Scientist: What surface of the target does the binder cover?

Colleague: A mostly helical patch near the C-terminus of a thermonuclease family protein from Actinomycetota, along with nearby loops. All structures and binding effects here are computed, not measured.

Scientist: The target sequence is: MIEVTDGDTVVVRLESGGVERVRYIGVDTPESTPDQPAECFGHEAAAANRRLVAGRVVSLEPGAERRDDYGRLLAYVRRGGLMVNAELVRRGLARSLTIPPNDARAMLFERLESGAARAGTGLWALC

The starting binder, a nanobody numbered sequentially along its chain, is: EVQLVESGGGVVQPGGSLRLSCVASRIIVSRHAMAWYRQTPGNQRDWLATIMRKGDTIYADSVKGRFTVSRDNAKNTVYLQMNSLRPEDTALYYCRDQRNGYWGQGTLVTVSS

Backbone model:
Amino acid sequence: MIEVTDGDTVVVRLESGGVERVRYIGVDTPESTPDQPAECFGHEAAAANRRLVAGRVVSLEPGAERRDDYGRLLAYVRRGGLMVNAELVRRGLARSLTIPPNDARAMLFERLESGAARAGTGLWALC
Amino acid sequence: EVQLVESGGGVVQPGGSLRLSCVASRIIVSRHAMAWYRQTPGNQRDWLATIMRKGDTIYADSVKGRFTVSRDNAKNTVYLQMNSLRPEDTALYYCRDQRNGYWGQGTLVTVSS
Repeated sequence: MIEVTDGDTVVVRLESGGVERVRYIGVDTPESTPDQPAECFGHEAAAANRRLVAGRVVSLEPGAERRDDYGRLLAYVRRGGLMVNAELVRRGLARSLTIPPNDARAMLFERLESGAARAGTGLWALC
Repeated sequence: EVQLVESGGGVVQPGGSLRLSCVASRIIVSRHAMAWYRQTPGNQRDWLATIMRKGDTIYADSVKGRFTVSRDNAKNTVYLQMNSLRPEDTALYYCRDQRNGYWGQGTLVTVSS
């Protein structure tokens, strides 16, 4: 793992040596890039993403549509048995965002989002 | 002291509509995530909908498409518009300040023919 860009985007070095920009499928974290005013919980989401993946080995499961219009790899990201995409939603650090055809886990993310909202977790209480 | 006061409950026939209001004092509803819950006797309160500071909304599957949460900042009031009401929507309805955990007293909605 190389660098966390914000809460739902990382830059990774592949075992093959290549470098990829990765956008997490199914989730949308608040913006935290320095070019713009941070959205509520944007820095918190970026910090949590960093804590989950920095210095770790992760696996990338590309979606049915492998890249977006910006050339980023669209993927589900796992650290061992933990899906990072899902964990961000569960903690109230991201909203569910489904963009067909990358919708295989849409129900999971929607249920996790509703659970976070029900419990008033993270952004659902503080934003 | 903080108070949340719900109103607008009543008896309505199936298929009918009601609009619930939650008037807040000593907090500003536009500065907090605000939510609606309901409760039937012997059960936990069920979450229904949340409206966030910026106006974004999220709904439980059981009410999505039928209920709409909104707010009027000038009146410091949160609303729940309930359409296509069903007997299973009969419950005591509460609003909640999600940031601070304050609850209202509740307003009763009865859907009965």

Each step changes the parent, the best binder so far. What do Ala33Ser in CDR1, Ile58Tyr in CDR2, and Gln98Leu and Asn100Thr in CDR3 do together?

Colleague: Predicted binding is weaker. Neither the starting binder nor this variant can be placed reliably on the target, so contacts cannot explain the difference.

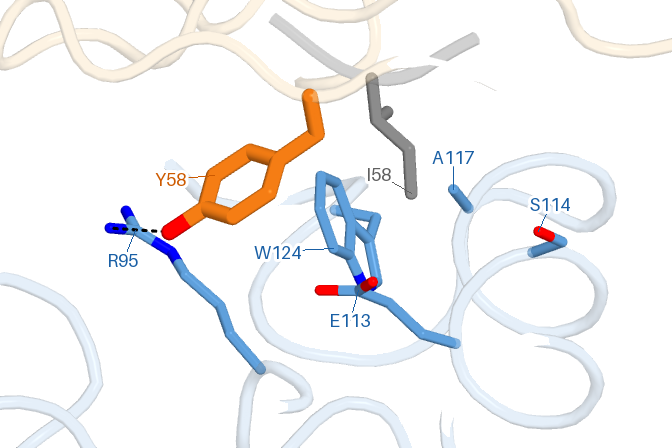
Binder change Ile58Tyr with target Glu113, Ala117 and Trp124; close-ups show old side chains gray, new ones orange and target residues blue. In every panel, a dashed line is a polar contact in that particular model; the description keeps to bonds found in a majority of the models.

Scientist: And Ile58Val alone?

Colleague: The predicted effect is negative. Valine is one carbon shorter, but with both placements uncertain, this says little about what the position needs.

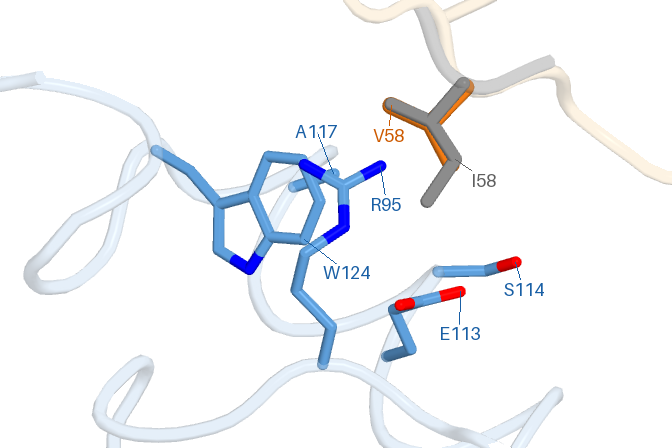
Ile58Val with target Glu113, Ala117 and Trp124.

Scientist: What about Thr50Glu in CDR2?

Colleague: Predicted binding is reduced. A small polar side chain becomes longer and charged, though there is still no dependable structure to interpret.

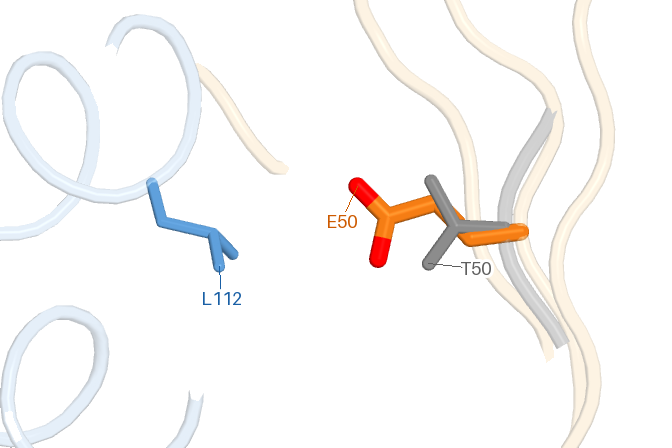
Thr50Glu with target Leu112, the old binder laid onto the new pose.

Scientist: What does Arg99Gly in CDR3 do?

Colleague: Predicted binding is stronger, and this becomes the parent. The binder now settles into a definite position, with Gly99 grazing target Ala125 and Leu126. Removing the long, charged side chain may let the loop approach that stretch.

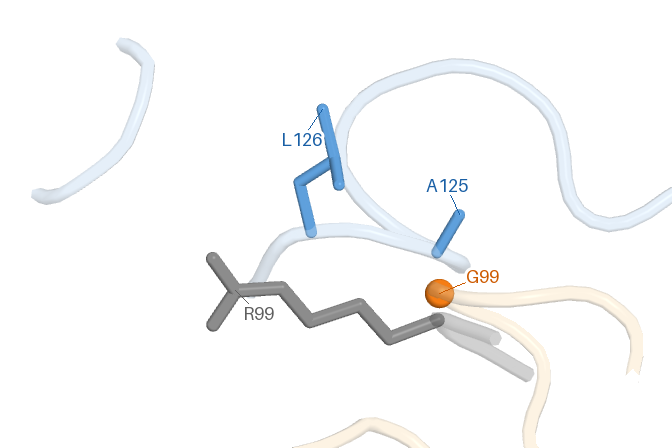
Arg99Gly with target Ala125 and Leu126.

Scientist: Suppose we add Ile58Val and Gln98His.

Colleague: The modelled interaction gets much weaker. In the parent, Ile58 rests against target Glu113, Ala117 and Trp124, and Gln98 against target Ala125. The variant has no reliable placement, and this step cannot separate the two changes.

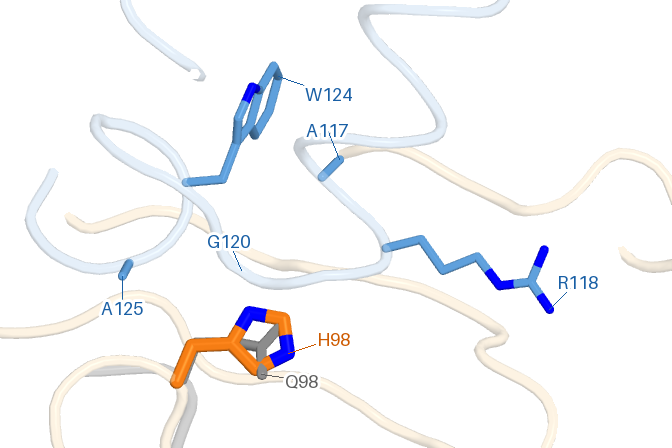
Gln98His with target Gly120, Trp124 and Ala125.

Scientist: Then Gln98His by itself?

Colleague: Predicted binding is sharply reduced, so this change alone is enough to unsettle this parent. Perhaps the rigid ring fits beside target Ala125 less easily than flexible glutamine, given how this binder sits.

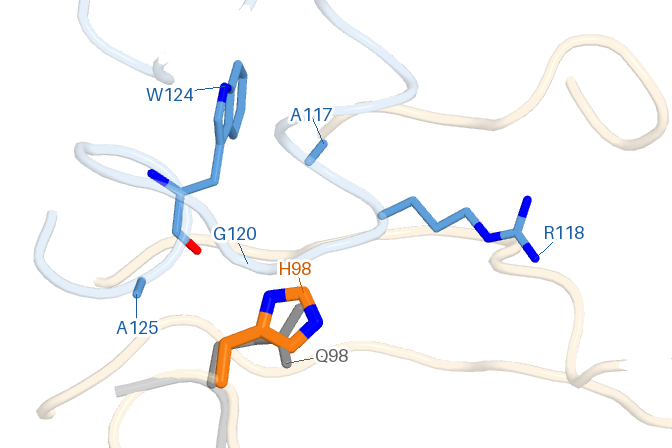
Gln98His with target Ala117, Trp124 and Ala125.

Scientist: How about Ala33Ile, Thr50Leu, Ile58Asp and Gln98Phe?

Colleague: The predicted effect is strongly negative, and the placement becomes uncertain. Binder Ala33 and Gln98 both lie against target Ala125, and Thr50 skims Ala117 and Trp124. Enlarging them could crowd the interface, while Asp58 would bring negative charge near target Glu113. Any of these might contribute.

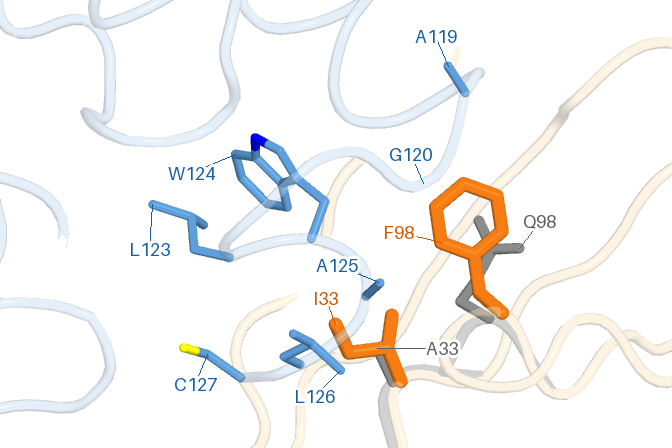
Gln98Phe and Ala33Ile with target Trp124, Ala125 and Leu126, the variant laid onto the parent's pose.

Scientist: And Ala33Ser, Ile58Tyr, Gln98Asp and Gly99Asn?

Colleague: Predicted binding is far weaker, with no trustworthy arrangement. Three changes add polarity around target Ala125, while tyrosine needs more room than isoleucine beside target Trp124. Their effects cannot be separated.

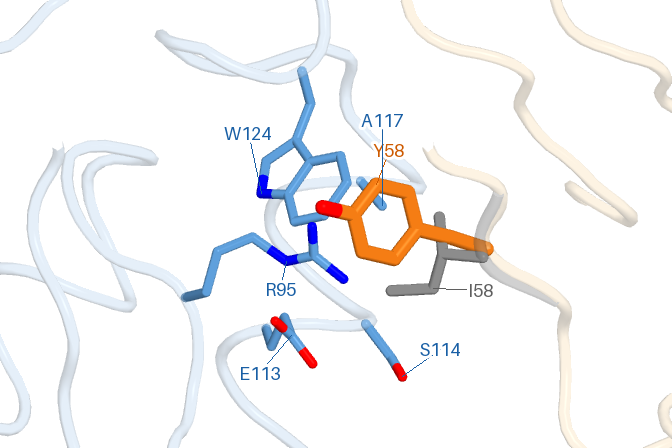
Ile58Tyr with target Glu113, Ala117 and Trp124, the variant laid onto the parent's pose.

Scientist: Within CDR2, what about Thr50Glu, Arg53Tyr, Lys54Arg and Ile58Val?

Colleague: The modelled interaction gets considerably weaker, and the binder has no clear position. The parent's Arg53 hydrogen-bonds to the backbones of target Leu126 and Cys127, whereas Lys54 has no consistent partner. Disturbing the former, or burying a charge at binder position 50, could be costly.

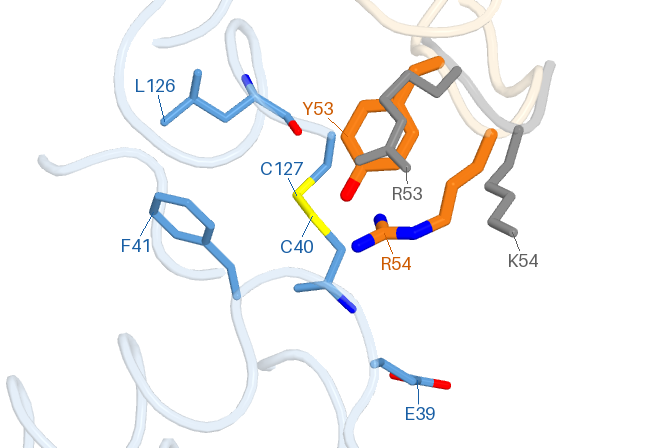
Arg53Tyr and Lys54Arg with target Glu39, Leu126 and Cys127, the variant laid onto the parent's pose.

Scientist: What happens with Met52Ile and Arg53Gln, also in CDR2?

Colleague: Predicted binding is greatly improved, and both carry forward. Ile52 keeps methionine's contacts with target Trp124 and Cys127 but loses Leu123. Gln53 retains the backbone hydrogen bond with Cys127, giving up the Leu126 bond and the packing against Cys127.

Elsewhere, binder Lys54 gains a salt bridge to target Glu39, while binder Tyr37 loses a hydrogen bond to target Arg118's backbone. The loop may be seated better, although neither change can be credited alone.

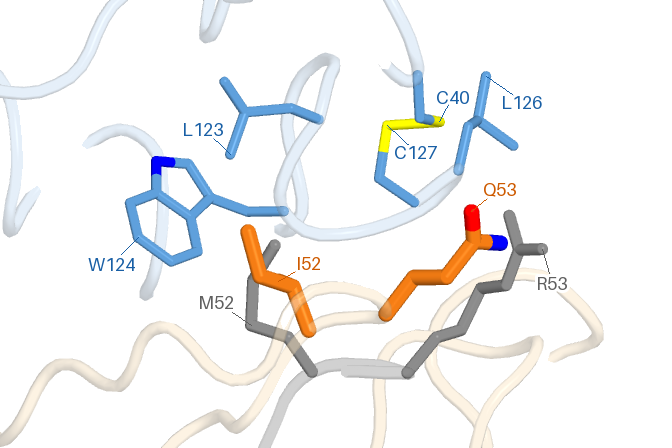
Met52Ile and Arg53Gln with target Leu123, Trp124, Leu126 and Cys127.

Scientist: Next come Gln53Arg, Thr57Ala, Ile58Val and Gln98His.

Colleague: The predicted effect is positive, making this the parent. Arg53 keeps the backbone bond with target Cys127, and Ala57, like threonine, only brushes target Arg95. Val58 adds target Ser114 to isoleucine's contacts. His98 still meets target Ala125, now also reaching Gly120 and hydrogen-bonding to Trp124's backbone.

Binder Ala33 gains contact with Trp124 and a backbone bond with Ala125, and binder Thr50 bonds to Ala117's backbone, suggesting a closer fit. Val58 and His98 fared poorly earlier, so their value apparently depends on their surroundings, perhaps including Ile52.

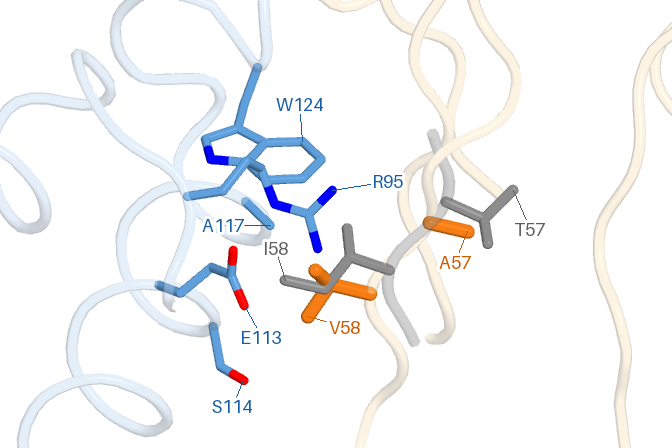
Ile58Val and Thr57Ala with target Arg95, Ser114, Ala117 and Trp124.

Scientist: What of Arg31Leu in CDR1, with Ala33Gly, Ala57Leu and Gly99Ala?

Colleague: Predicted binding is much weaker. Binder positions 31 and 57 remain marginal contacts. Gly33 keeps its backbone bond but loses alanine's packing against target Trp124 and Ala125, and Ala99 lacks the backbone bond that the parent's Gly99 makes with Ala125.

Binder His98 shifts its hydrogen bond from Trp124 to Ala117, and Arg53 gains contact with Cys127. Removing one methyl group and adding another may spoil the fit around Ala125.

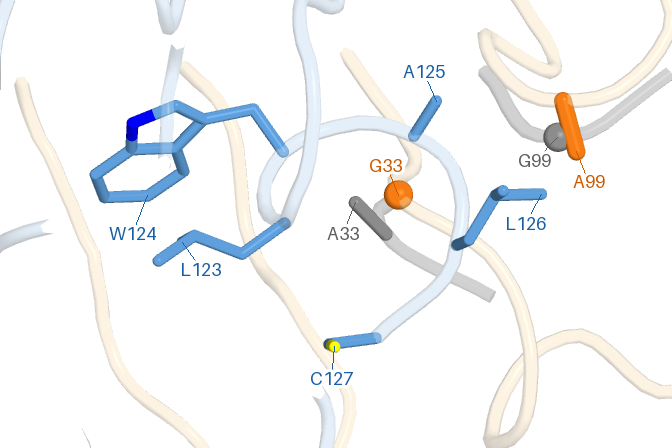
Ala33Gly and Gly99Ala with target Trp124, Ala125 and Leu126.

Scientist: And Ile52Leu, Arg53Glu, Val58Leu and Tyr59Glu?

Colleague: Predicted binding is heavily reduced, leaving the placement unresolved. The parent's Ile52 meets target Leu123, Trp124 and Cys127, and Val58 also meets Trp124, so leucine's different branching may suit them poorly. The glutamates add negative charge near the target's C-terminus and, where Tyr59 skims Ser114, possibly near Glu113.

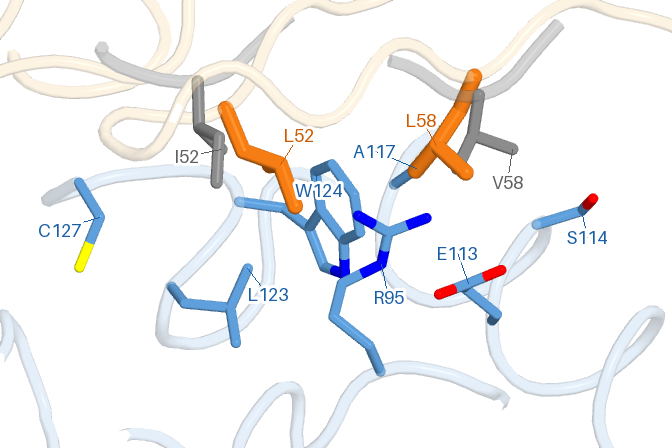
Val58Leu and Ile52Leu with target Glu113, Trp124 and Cys127, the variant laid onto the parent's pose.

Scientist: What does Ala33Lys do alone?

Colleague: The modelled interaction gets far weaker, and no convincing complex emerges. Alanine sits against target Trp124 and Ala125, close enough for a backbone hydrogen bond. A long, charged side chain probably cannot be accommodated there.

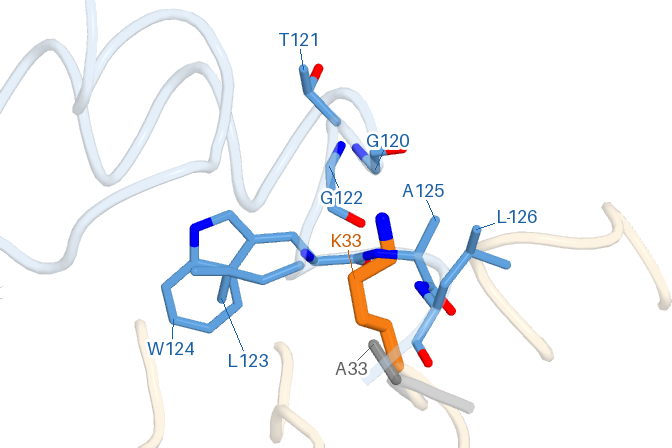
Ala33Lys with target Trp124, Ala125 and Leu126, the variant laid onto the parent's pose.

Scientist: How do Arg31Tyr, Ile52Leu, Val58Tyr and Gly99Ser fare?

Colleague: Their predicted effect is strongly negative, with the binder's position in doubt. Arg31 only grazes target Leu126 and Cys127, so likelier causes are the altered shapes around Trp124, or a side chain where Gly99 bonds to Ala125.

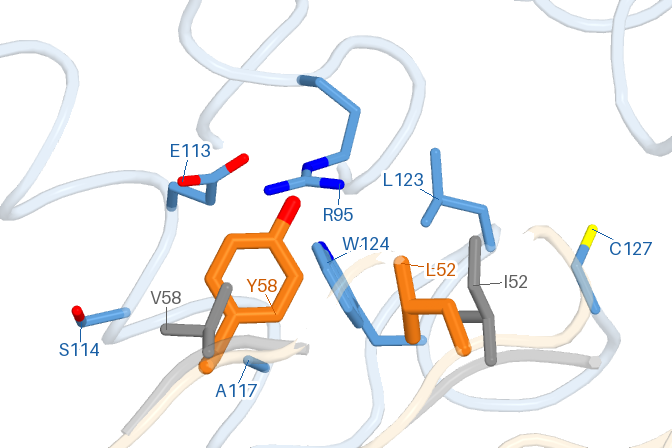
Val58Tyr and Ile52Leu with target Ala117, Trp124 and Cys127, the variant laid onto the parent's pose.

Scientist: And Thr50Val with Gly99Asp?

Colleague: Predicted binding is much reduced, without a reliable placement. Valine resembles threonine in shape but lacks the hydroxyl that probably bonds to target Ala117's backbone. Aspartate adds bulk and charge beside target Ala125. Either could be responsible.

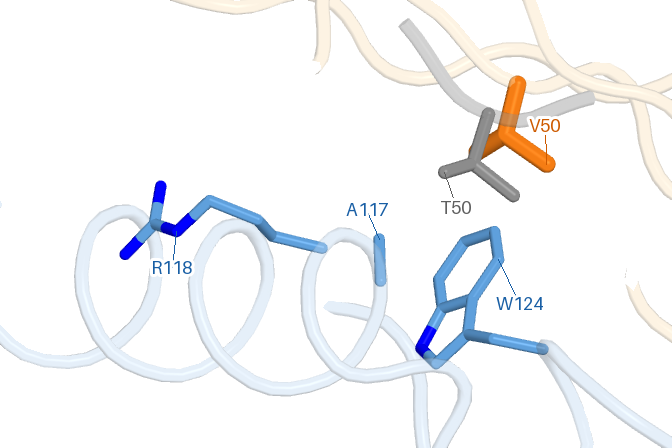
Thr50Val with target Ala117, Arg118 and Trp124.

Scientist: What about Ile52Val and Tyr59Phe?

Colleague: Predicted binding is essentially unchanged, and the parent stays. Val52 loses target Leu123 but keeps Trp124 and Cys127, and Phe59 skims target Ser114 as tyrosine does. Both the Leu123 contact and the tyrosine hydroxyl seem dispensable.

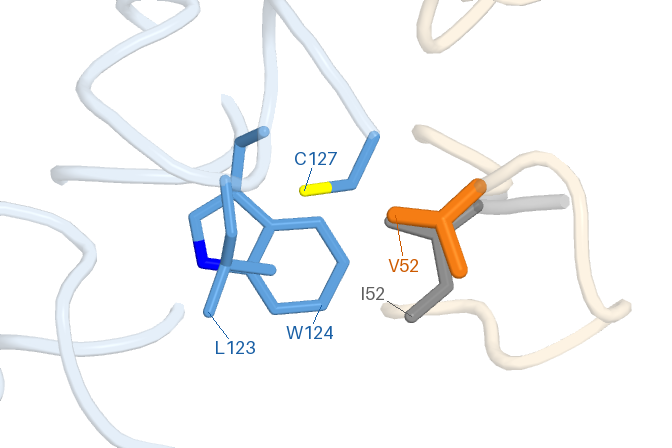
Ile52Val with target Leu123, Trp124 and Cys127.

Scientist: And Ala33Phe with Val58Tyr?

Colleague: The modelled interaction gets markedly weaker, and the placement is again uncertain. Both small side chains touch target Trp124 in the parent, and aromatic rings plausibly overfill those spaces.

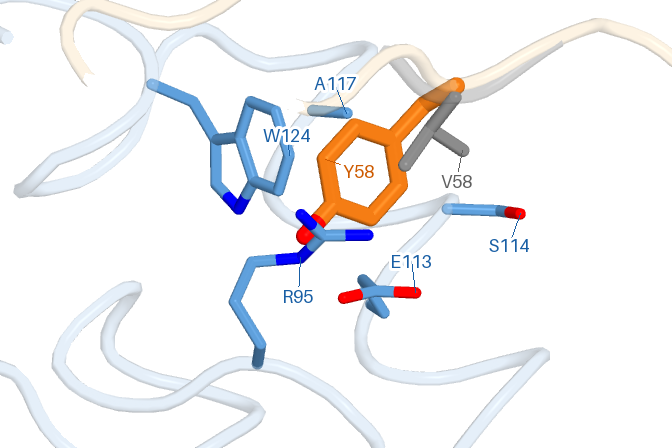
Val58Tyr with target Glu113, Ala117 and Trp124, the variant laid onto the parent's pose.

Scientist: Which design comes out best overall?

Colleague: The one carrying Met52Ile, Thr57Ala, Ile58Val, Gln98His and Arg99Gly. Its predicted binding is far stronger than the start's, and its interface is modelled with confidence.

Its sequence is: EVQLVESGGGVVQPGGSLRLSCVASRIIVSRHAMAWYRQTPGNQRDWLATIIRKGDAVYADSVKGRFTVSRDNAKNTVYLQMNSLRPEDTALYYCRDHGNGYWGQGTLVTVSS

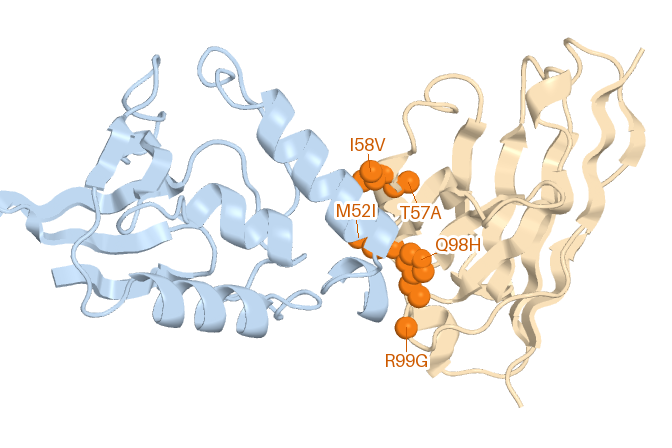
The whole final complex, with the target pale blue, the binder pale orange and side chains that differ from the start as orange spheres.

Scientist: So what does this target want from a binder?

Colleague: The predictions favor a close fit around target Trp124 and Ala125, with hydrogen bonds to the exposed backbone. That means alanine at binder position 33, glycine at 99, and threonine at 50 to bond with target Ala117. Compact, branched hydrophobic side chains suit the contacts with Trp124: isoleucine or valine at 52, and valine at 58. His98 fits in this setting, though not in an earlier parent.

Binder position 53 bonds to target Cys127 through its backbone, with either arginine or glutamine. Framework Trp47 lies against target Ala117 and Arg118, and binder Asp56 forms a salt bridge with target Arg95, though no step changes either.

The predictions argue against bulk or charge at 33, 50 and 99, and against large rings at 58. Much of that evidence comes from combined changes, and is clearest for the single changes Ala33Lys and Arg99Gly.